# A helical minibinder on the basic face of a ribonuclease P protein

The binder covers an arginine-rich surface of the ribonuclease P protein component from Micrococcales, where a helix lies beside exposed strands and loops. The binder is an 86-residue miniprotein. All the structures and binding effects described here, however plausible, are computed and have not been measured.

Target: MLPAAHRLRRSVDFERTVRRGTRAGRPTLVVHLLADSGDGSGNPPQVGLVVSKAVGNAVHRNRVKRRIRASVAGYIGDLPRGACLVVRALPPAAGTSYHELDADLGSCLHRAARKAARGTRGDARPLPQAEAGTAGPSTGSAREPARSTNGGTAA

Starting binder: SYLKEIELMMKNDAEEYKQAIKEGDKKEMKDSMFDVKLTAAEFIYYMLGNKELDVNYEEKGLAKYFKKDPKLAKEFFKEFFKLVNQ

Here is the predicted structure of the unmutated complex.
């Protein structure tokens, strides 16, 4: 079970995490990890789920969401404070075992975290647009505070 | 720029792939190559003038992008393996 304090809510935060985070994928899911949101707030890790209609009908999508939440709960303690994570389910997630889905998530998180640590500067880039995806956000666009010391310009 | 972010992703993918080779970890080599394919599709998508990533990451969708511009795909993988061999 994933507490409300760990739930990514705003469309702007989903967009930022997808665009600026490190990405890793497996056949059942893709993750985007922004290891430092650049806000400096020290919030607990925030996680958002994206389960497209290509995964299946509402029953199948809700089952996949429940499984991903259960799997993420096992990894959330490993994420640094201020991290944002988006987990995107792919169509094979509906037909796979929980064990395989959990293994895919672990693999993706490991690789995304290693990529973030290896080559990242927390450099901000302008959002091309603050449009909400189909990820169920509660707000419209918002200005990113993720200006780095060198990049300064918000979109 | 967005192209600069794609370039960073490619460099990160290359480092993961190189590490998997060094460790002899065939599963991680396969996993890392899946990431490379995602980055290649994003590169082609961007170079075709698009501003948003297609949310469908299926391998069938990846093959579609590679078919749309095989030269861009070839260019991407040439640069990728150049990084791997450094």
């Amino acid at each position: 079970m994933l507490p409300a304090a760990h739930r990514l809510r705003r469309s702007v935060d989903f967009e930022r995490t997808v665009r600026r985070g490190t990405r890793a994928g497996r056949p059942t899911l893709v993750v985007h990890l922004l290891a430092d949101s650049g806000d400096g707030s020290g919030n607990p890790p925030q996680v958002g789920l994206v389960v497209s209609k290509a995964v299946g009908n509402a029953v199948h999508r809700n089952r996949v969401k429940r499984r991903i939440r259960a799997s993420v709960a096992g990894y959330i303690g490993d994420l640094p404070r201020g991290a944002c994570l988006v987990v995107r389910a792919l169509p094979p997630a509906a037909g796979t075992s929980y064990h395989e889905l959990d293994a895919d998530l672990g693999s993706c998180l490991h690789r995304a975290a290693r990529k973030a640590a290896r080559g990242t500067r927390g450099d901000a880039r302008p959002l091309p647009q603050a449009e909400a995806g189909t990820a169920g956000p509660s707000t419209g666009s918002a200005r990113e505070p993720a200006r780095s010391t060198n990049g300064g310009t918000a979109a | 720029s967005y192209l600069k972010e794609i370039e960073l992703m490619m460099k990160n993918d290359a480092e993961e792939y190189k590490q998997a080779i060094k460790e002899g970890d065939k599963k991680e080599m396969k996993d890392s190559m899946f990431d490379v394919k995602l980055t290649a599709a994003e590169f082609i998508y961007y170079m075709l003038g698009n501003k948003e990533l297609d949310v469908n990451y299926e391998e069938k969708g990846l093959a579609k992008y590679f078919k749309k511009d095989p030269k861009l795909a070839k260019e991407f993988f040439k640069e990728f393996f150049k990084l791997v061999n450094q």

At the outset, the binder's first helix faces R114, K115 and R118 of the target helix. Its second helix runs from target R111 across the strand carrying R23 to R26, and a following loop reaches target V30, L90 and P91.

## S32G

The predicted effect of S32G on affinity is detrimental. Binder S32, in the second helix, only grazes target R111, and glycine keeps no steady contact. The binder shifts, and its E28 loses a salt bridge to R111. Serine may suit this spot by supporting the local helical geometry.

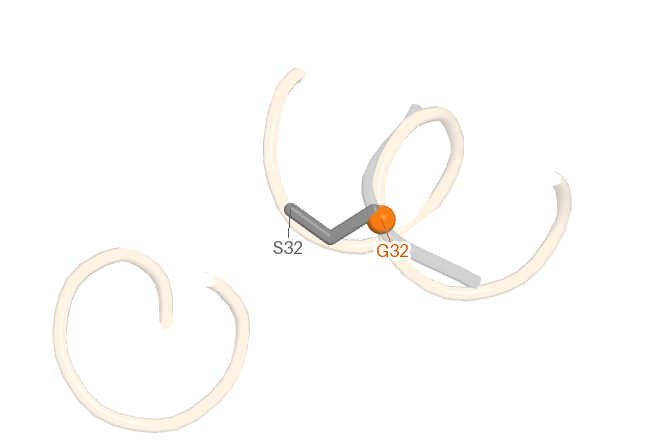
S32G, with the old side chain gray, the new residue orange, and no target residue (blue in these close-ups) near enough to draw. In every panel, a dashed line is a polar contact in that particular model; the text goes by what most predictions agree on, which may be fewer bonds.

## K27E

When K27E is introduced, predicted binding is greatly weakened. Binder K27, in the second helix, just brushes target S107, and the mutant cannot be placed reliably on the target. So marginal a contact does not explain the loss, but added negative charge evidently need not help against a basic surface.

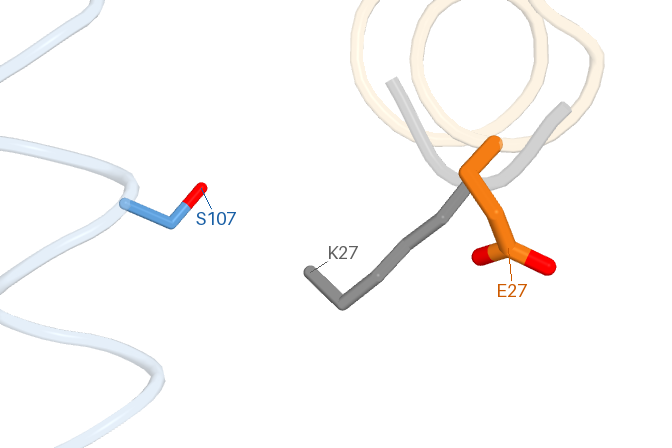
K27E beside target S107.

## D13I/E16D

Modelled with the target, D13I/E16D appears a much weaker binder. In the first helix, D13 pairs with target K115, while E16 lies against R114 and K115 and forms salt bridges to R114 and R118. Isoleucine removes one charge and aspartate shortens the reach of the other. No dependable complex emerges, and either mutation could be responsible.

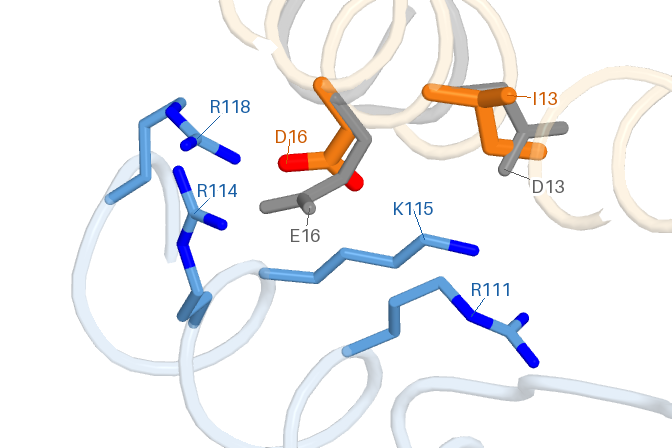
D13I/E16D near target R111, R114, K115 and R118.

## L38K/E42Q

The computed effect of L38K/E42Q is strongly detrimental. Both second-helix residues originally hold target R23, L38 by nonpolar contact and E42 by a salt bridge. The mutant has no well-defined binding mode, plausibly because it puts a positive charge beside the arginine while neutralizing its partner.

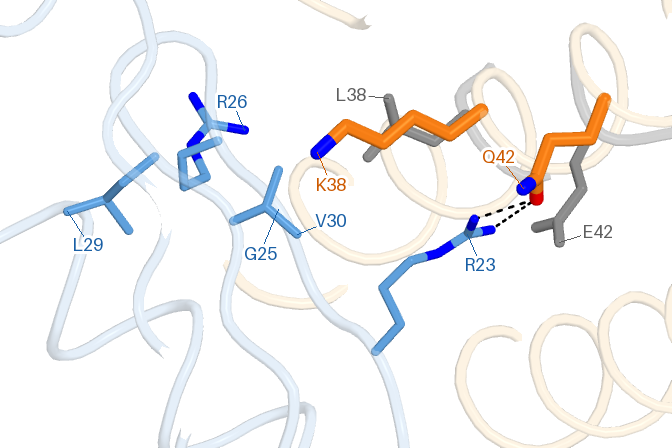
L38K/E42Q with target R23, G25, R26, L29 and V30.

## E16R

With E16R, binding is predicted to fall sharply. The glutamate that bridged target R114 and R118 becomes another cation among them, and the complex no longer settles into a credible arrangement. Lost attraction and added repulsion probably act together.

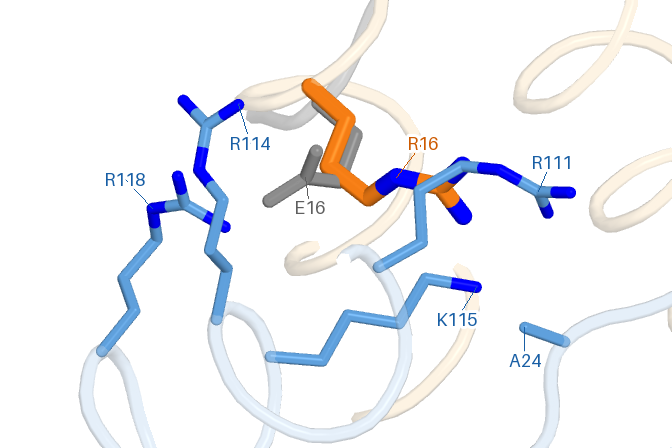
E16R near target R111, R114, K115 and R118.

## D35K/L38F

The modelled D35K/L38F mutant seems a far weaker binder. Binder D35 ties two parts of the target together: it touches A24 and hydrogen-bonds to the G25 backbone on the strand, and pairs with R111 and K115 on the helix. The mutant yields no trustworthy placement. Charge reversal is a likely cause, although the bulkier phenylalanine replacing L38 beside target R23 may contribute.

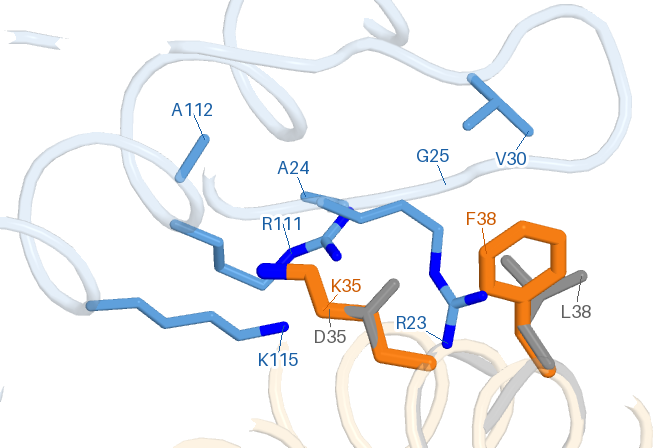
D35K/L38F with target R23, A24, G25, R111 and K115.

## D13N

The expected effect of D13N on affinity is unfavorable. Asparagine keeps roughly the shape of aspartate, but trades the salt bridge to target K115 for glancing contacts with K115 and R23. The binder moves, and its E16 no longer rests against target R114. This suggests that the charge at position 13 matters.

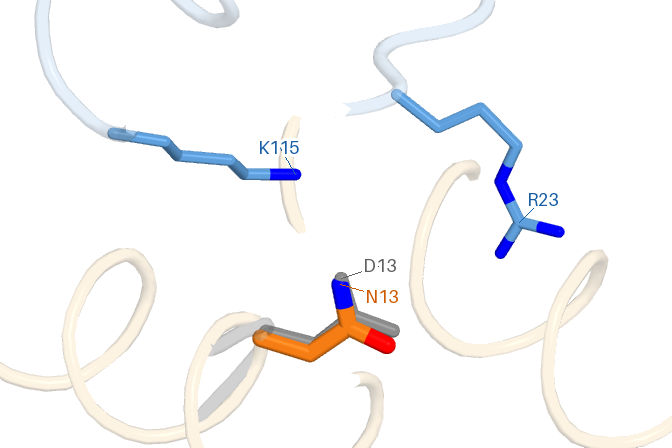
D13N beside target R23 and K115.

## E16W

Introducing E16W weakens predicted binding. Tryptophan lies against target R114, K115 and R118 but cannot form glutamate's salt bridges. As the binder shifts, its L38, V55 and E58 gain contacts with target V30, V18 and A54, respectively, while its D13 loses the K115 pairing and its E15 leaves R118. The new contacts apparently cannot make up for the lost ion pairs.

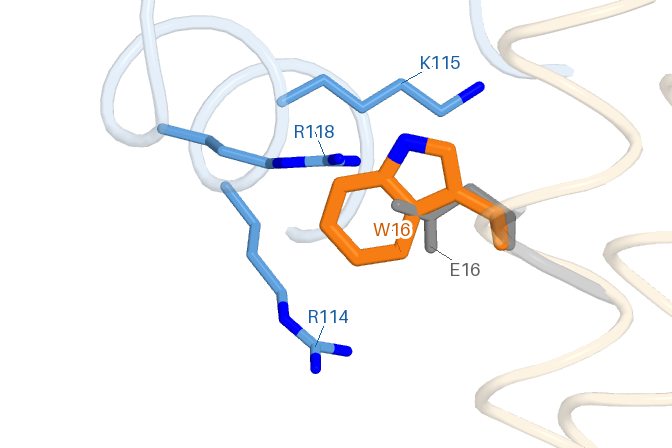
E16W with target R114, K115 and R118.

## E28H

In the modelled complex, E28H appears a stronger binder, and it becomes the best design so far. Histidine, early in the second helix, stays against target R111 but gives up glutamate's salt bridge. In the adjusted complex, binder N12 gains hydrogen bonds to target R118 and the K115 backbone, and binder M9 meets R121. The benefit may come from this reseating of the first helix.

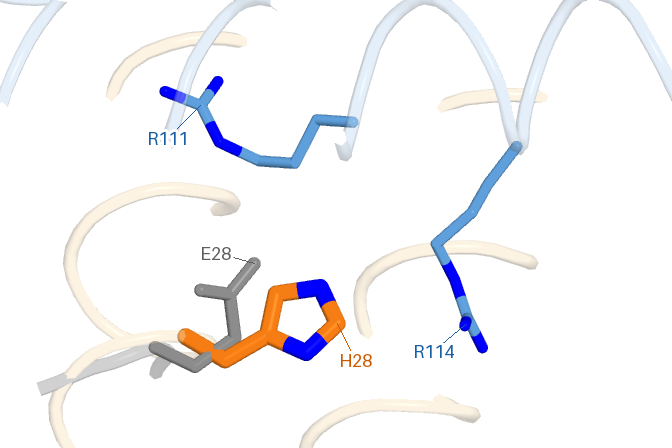
E28H beside target R111 and R114.

## K37E/L62I

Added to the E28H design, K37E/L62I has a beneficial predicted effect and is carried forward. Neither position, in the second and third helices respectively, steadily touches the target before or after. The binder shifts, losing the contact of its M9 with target R121 and a hydrogen bond from its N12 to target T120. These contacts do not explain the gain; a more negative overall charge or altered internal packing might.

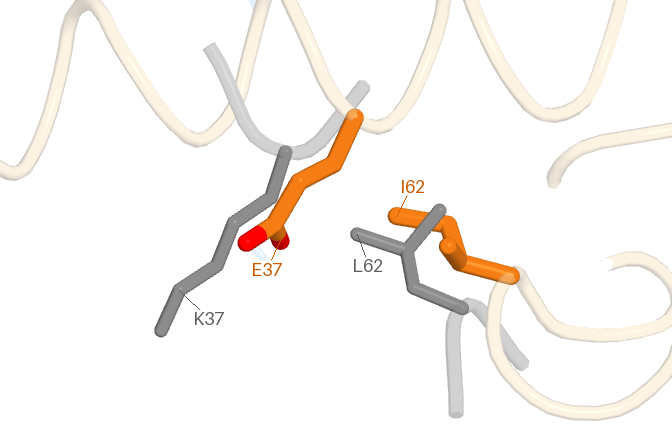
K37E/L62I, with no target residue near enough to draw.

## S32L/E42D

When S32L/E42D enters the best design so far, computed binding weakens. Leucine makes fuller contact with target R111 than serine did, and aspartate keeps the salt bridge to R23. Yet the binder moves: hydrogen bonds from its N12 to target R118 and from its D31 backbone to R111 disappear, and its V55 leaves target R88. Either the added bulk or the shorter acid could force this displacement.

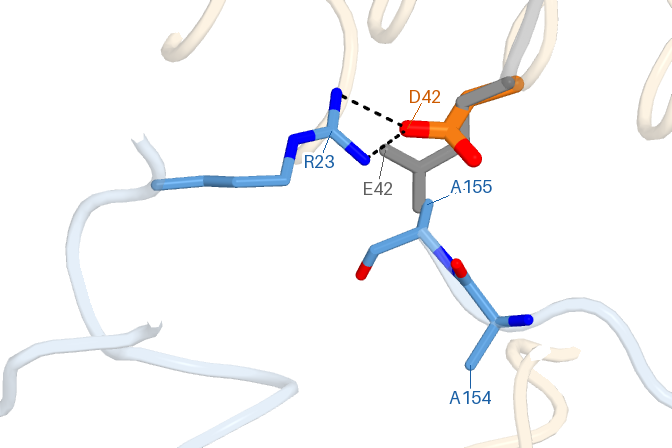
E42D with target R23, A154 and A155.

## H28E

The H28E reversion is modelled as a weaker binder. Glutamate still lies against target R111 and now pairs with R114. However, binder N12 loses its hydrogen bond to the K115 backbone, the D31 backbone loses its bond to R111, and V55 parts from R88. Histidine is thus favored in both backgrounds, perhaps because an ion pair here draws the binder away from better contacts.

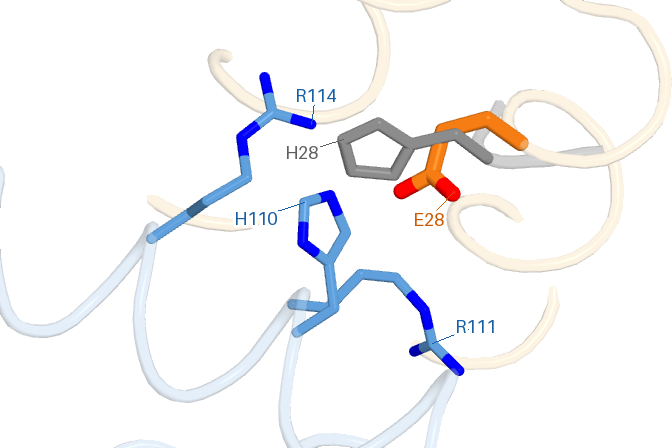
H28E beside target H110, R111 and R114.

## E16L

The predicted effect of E16L is detrimental. Leucine preserves contact with target R111, R114 and K115 but forfeits the salt bridges to R114 and R118, and binder N12 loses its bond to the K115 backbone. Together with the arginine and tryptophan mutants, this argues that position 16 needs negative charge as well as bulk.

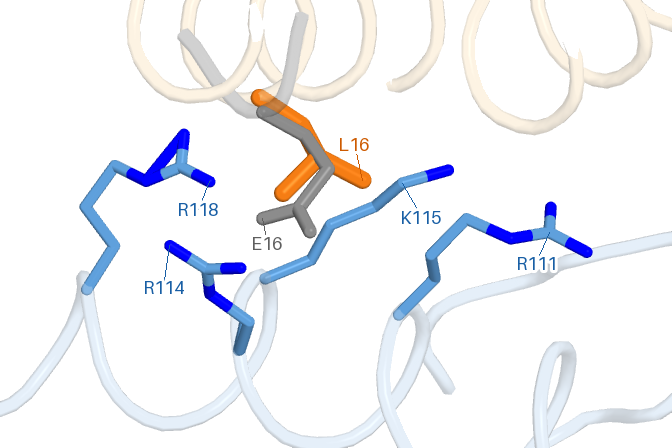
E16L with target R111, R114, K115 and R118.

## E58N

With E58N, binding is expected to weaken. In the best design so far, this loop glutamate rests against target V30 and L90 and pairs with R88; the shorter, neutral asparagine holds no steady contact. Binder V55 moves from target R88 to target E15, while binder Y57 and E59 lose hydrogen bonds to R23 and S52, respectively. The glutamate seems to anchor the loop.

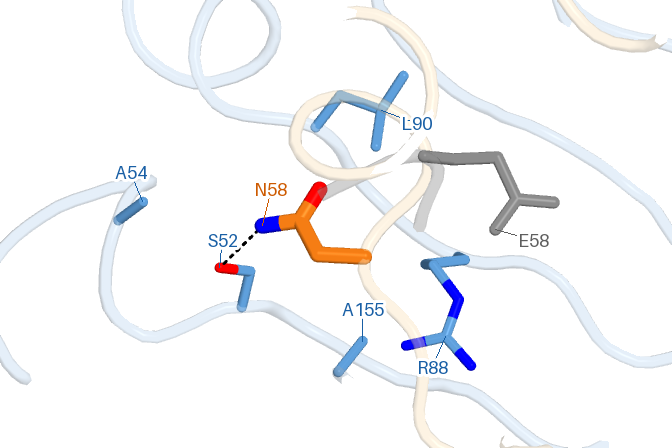
E58N near target S52, A54, R88 and L90.

## F34Y/E59P

Modelled with the target, F34Y/E59P appears a stronger binder, and both mutations are kept. Tyrosine covers target G25, R26 and P27 just as phenylalanine did. Proline, in the third helix, exchanges glutamate's hydrogen bond to target S52 for nonpolar contact with P27 and P92. Binder D13 gains a salt bridge to target R23, Y57 settles against R23 and V30 while losing its R23 hydrogen bond, and V55 releases R88. The contact between prolines is a plausible source of the gain, but neither mutation is tested alone.

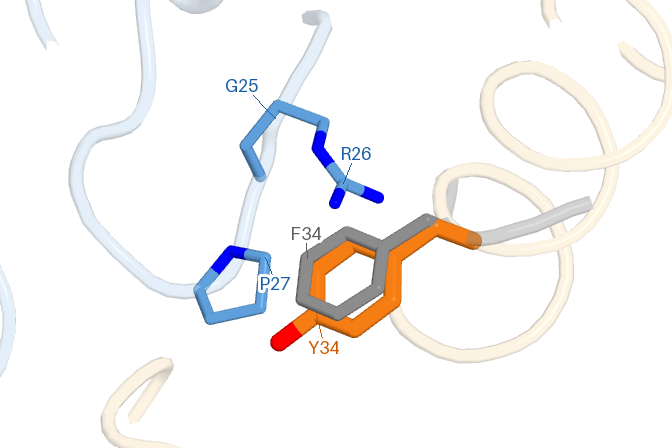
F34Y with target G25, R26 and P27.

## The resulting design

The best design overall carries E28H/F34Y/K37E/E59P/L62I. It is predicted to bind far better than the starting binder, with a confidently modelled interface.

Final binder: SYLKEIELMMKNDAEEYKQAIKEGDKKHMKDSMYDVELTAAEFIYYMLGNKELDVNYEPKGIAKYFKKDPKLAKEFFKEFFKLVNQ

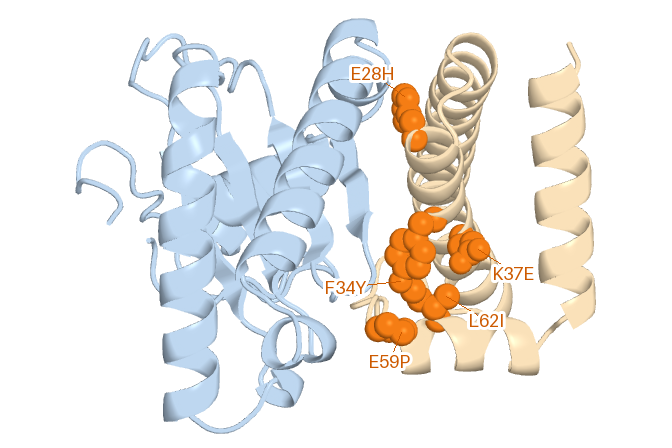
The whole final complex, with the target pale blue, the binder pale orange, and side chains that differ from the start as orange spheres.

## What this target wants from a binder

The predictions favor precisely placed acids. Binder E16 spans target R114 and R118, D13 pairs with K115 and R23, and E58 appears to steady the loop. Binder D31 pairs with target R26, D35 with R111 and K115, and E42 with R23, although none of these is tested alone.

Between the acids, the models favor histidine at binder position 28 against target R111, with N12 hydrogen-bonding to the target helix. The best design also has an aromatic ring at 34 over target G25 to P27, leucine at 38 beside R23, and proline at 59 against P27 and P92.

The predictions argue against neutralizing positions 13, 16 or 58, placing cations among the target's basic residues, and putting glycine at 32. They also argue against adding acid indiscriminately: glutamate is disfavored at 27 and 28, even though at 28 it forms a salt bridge.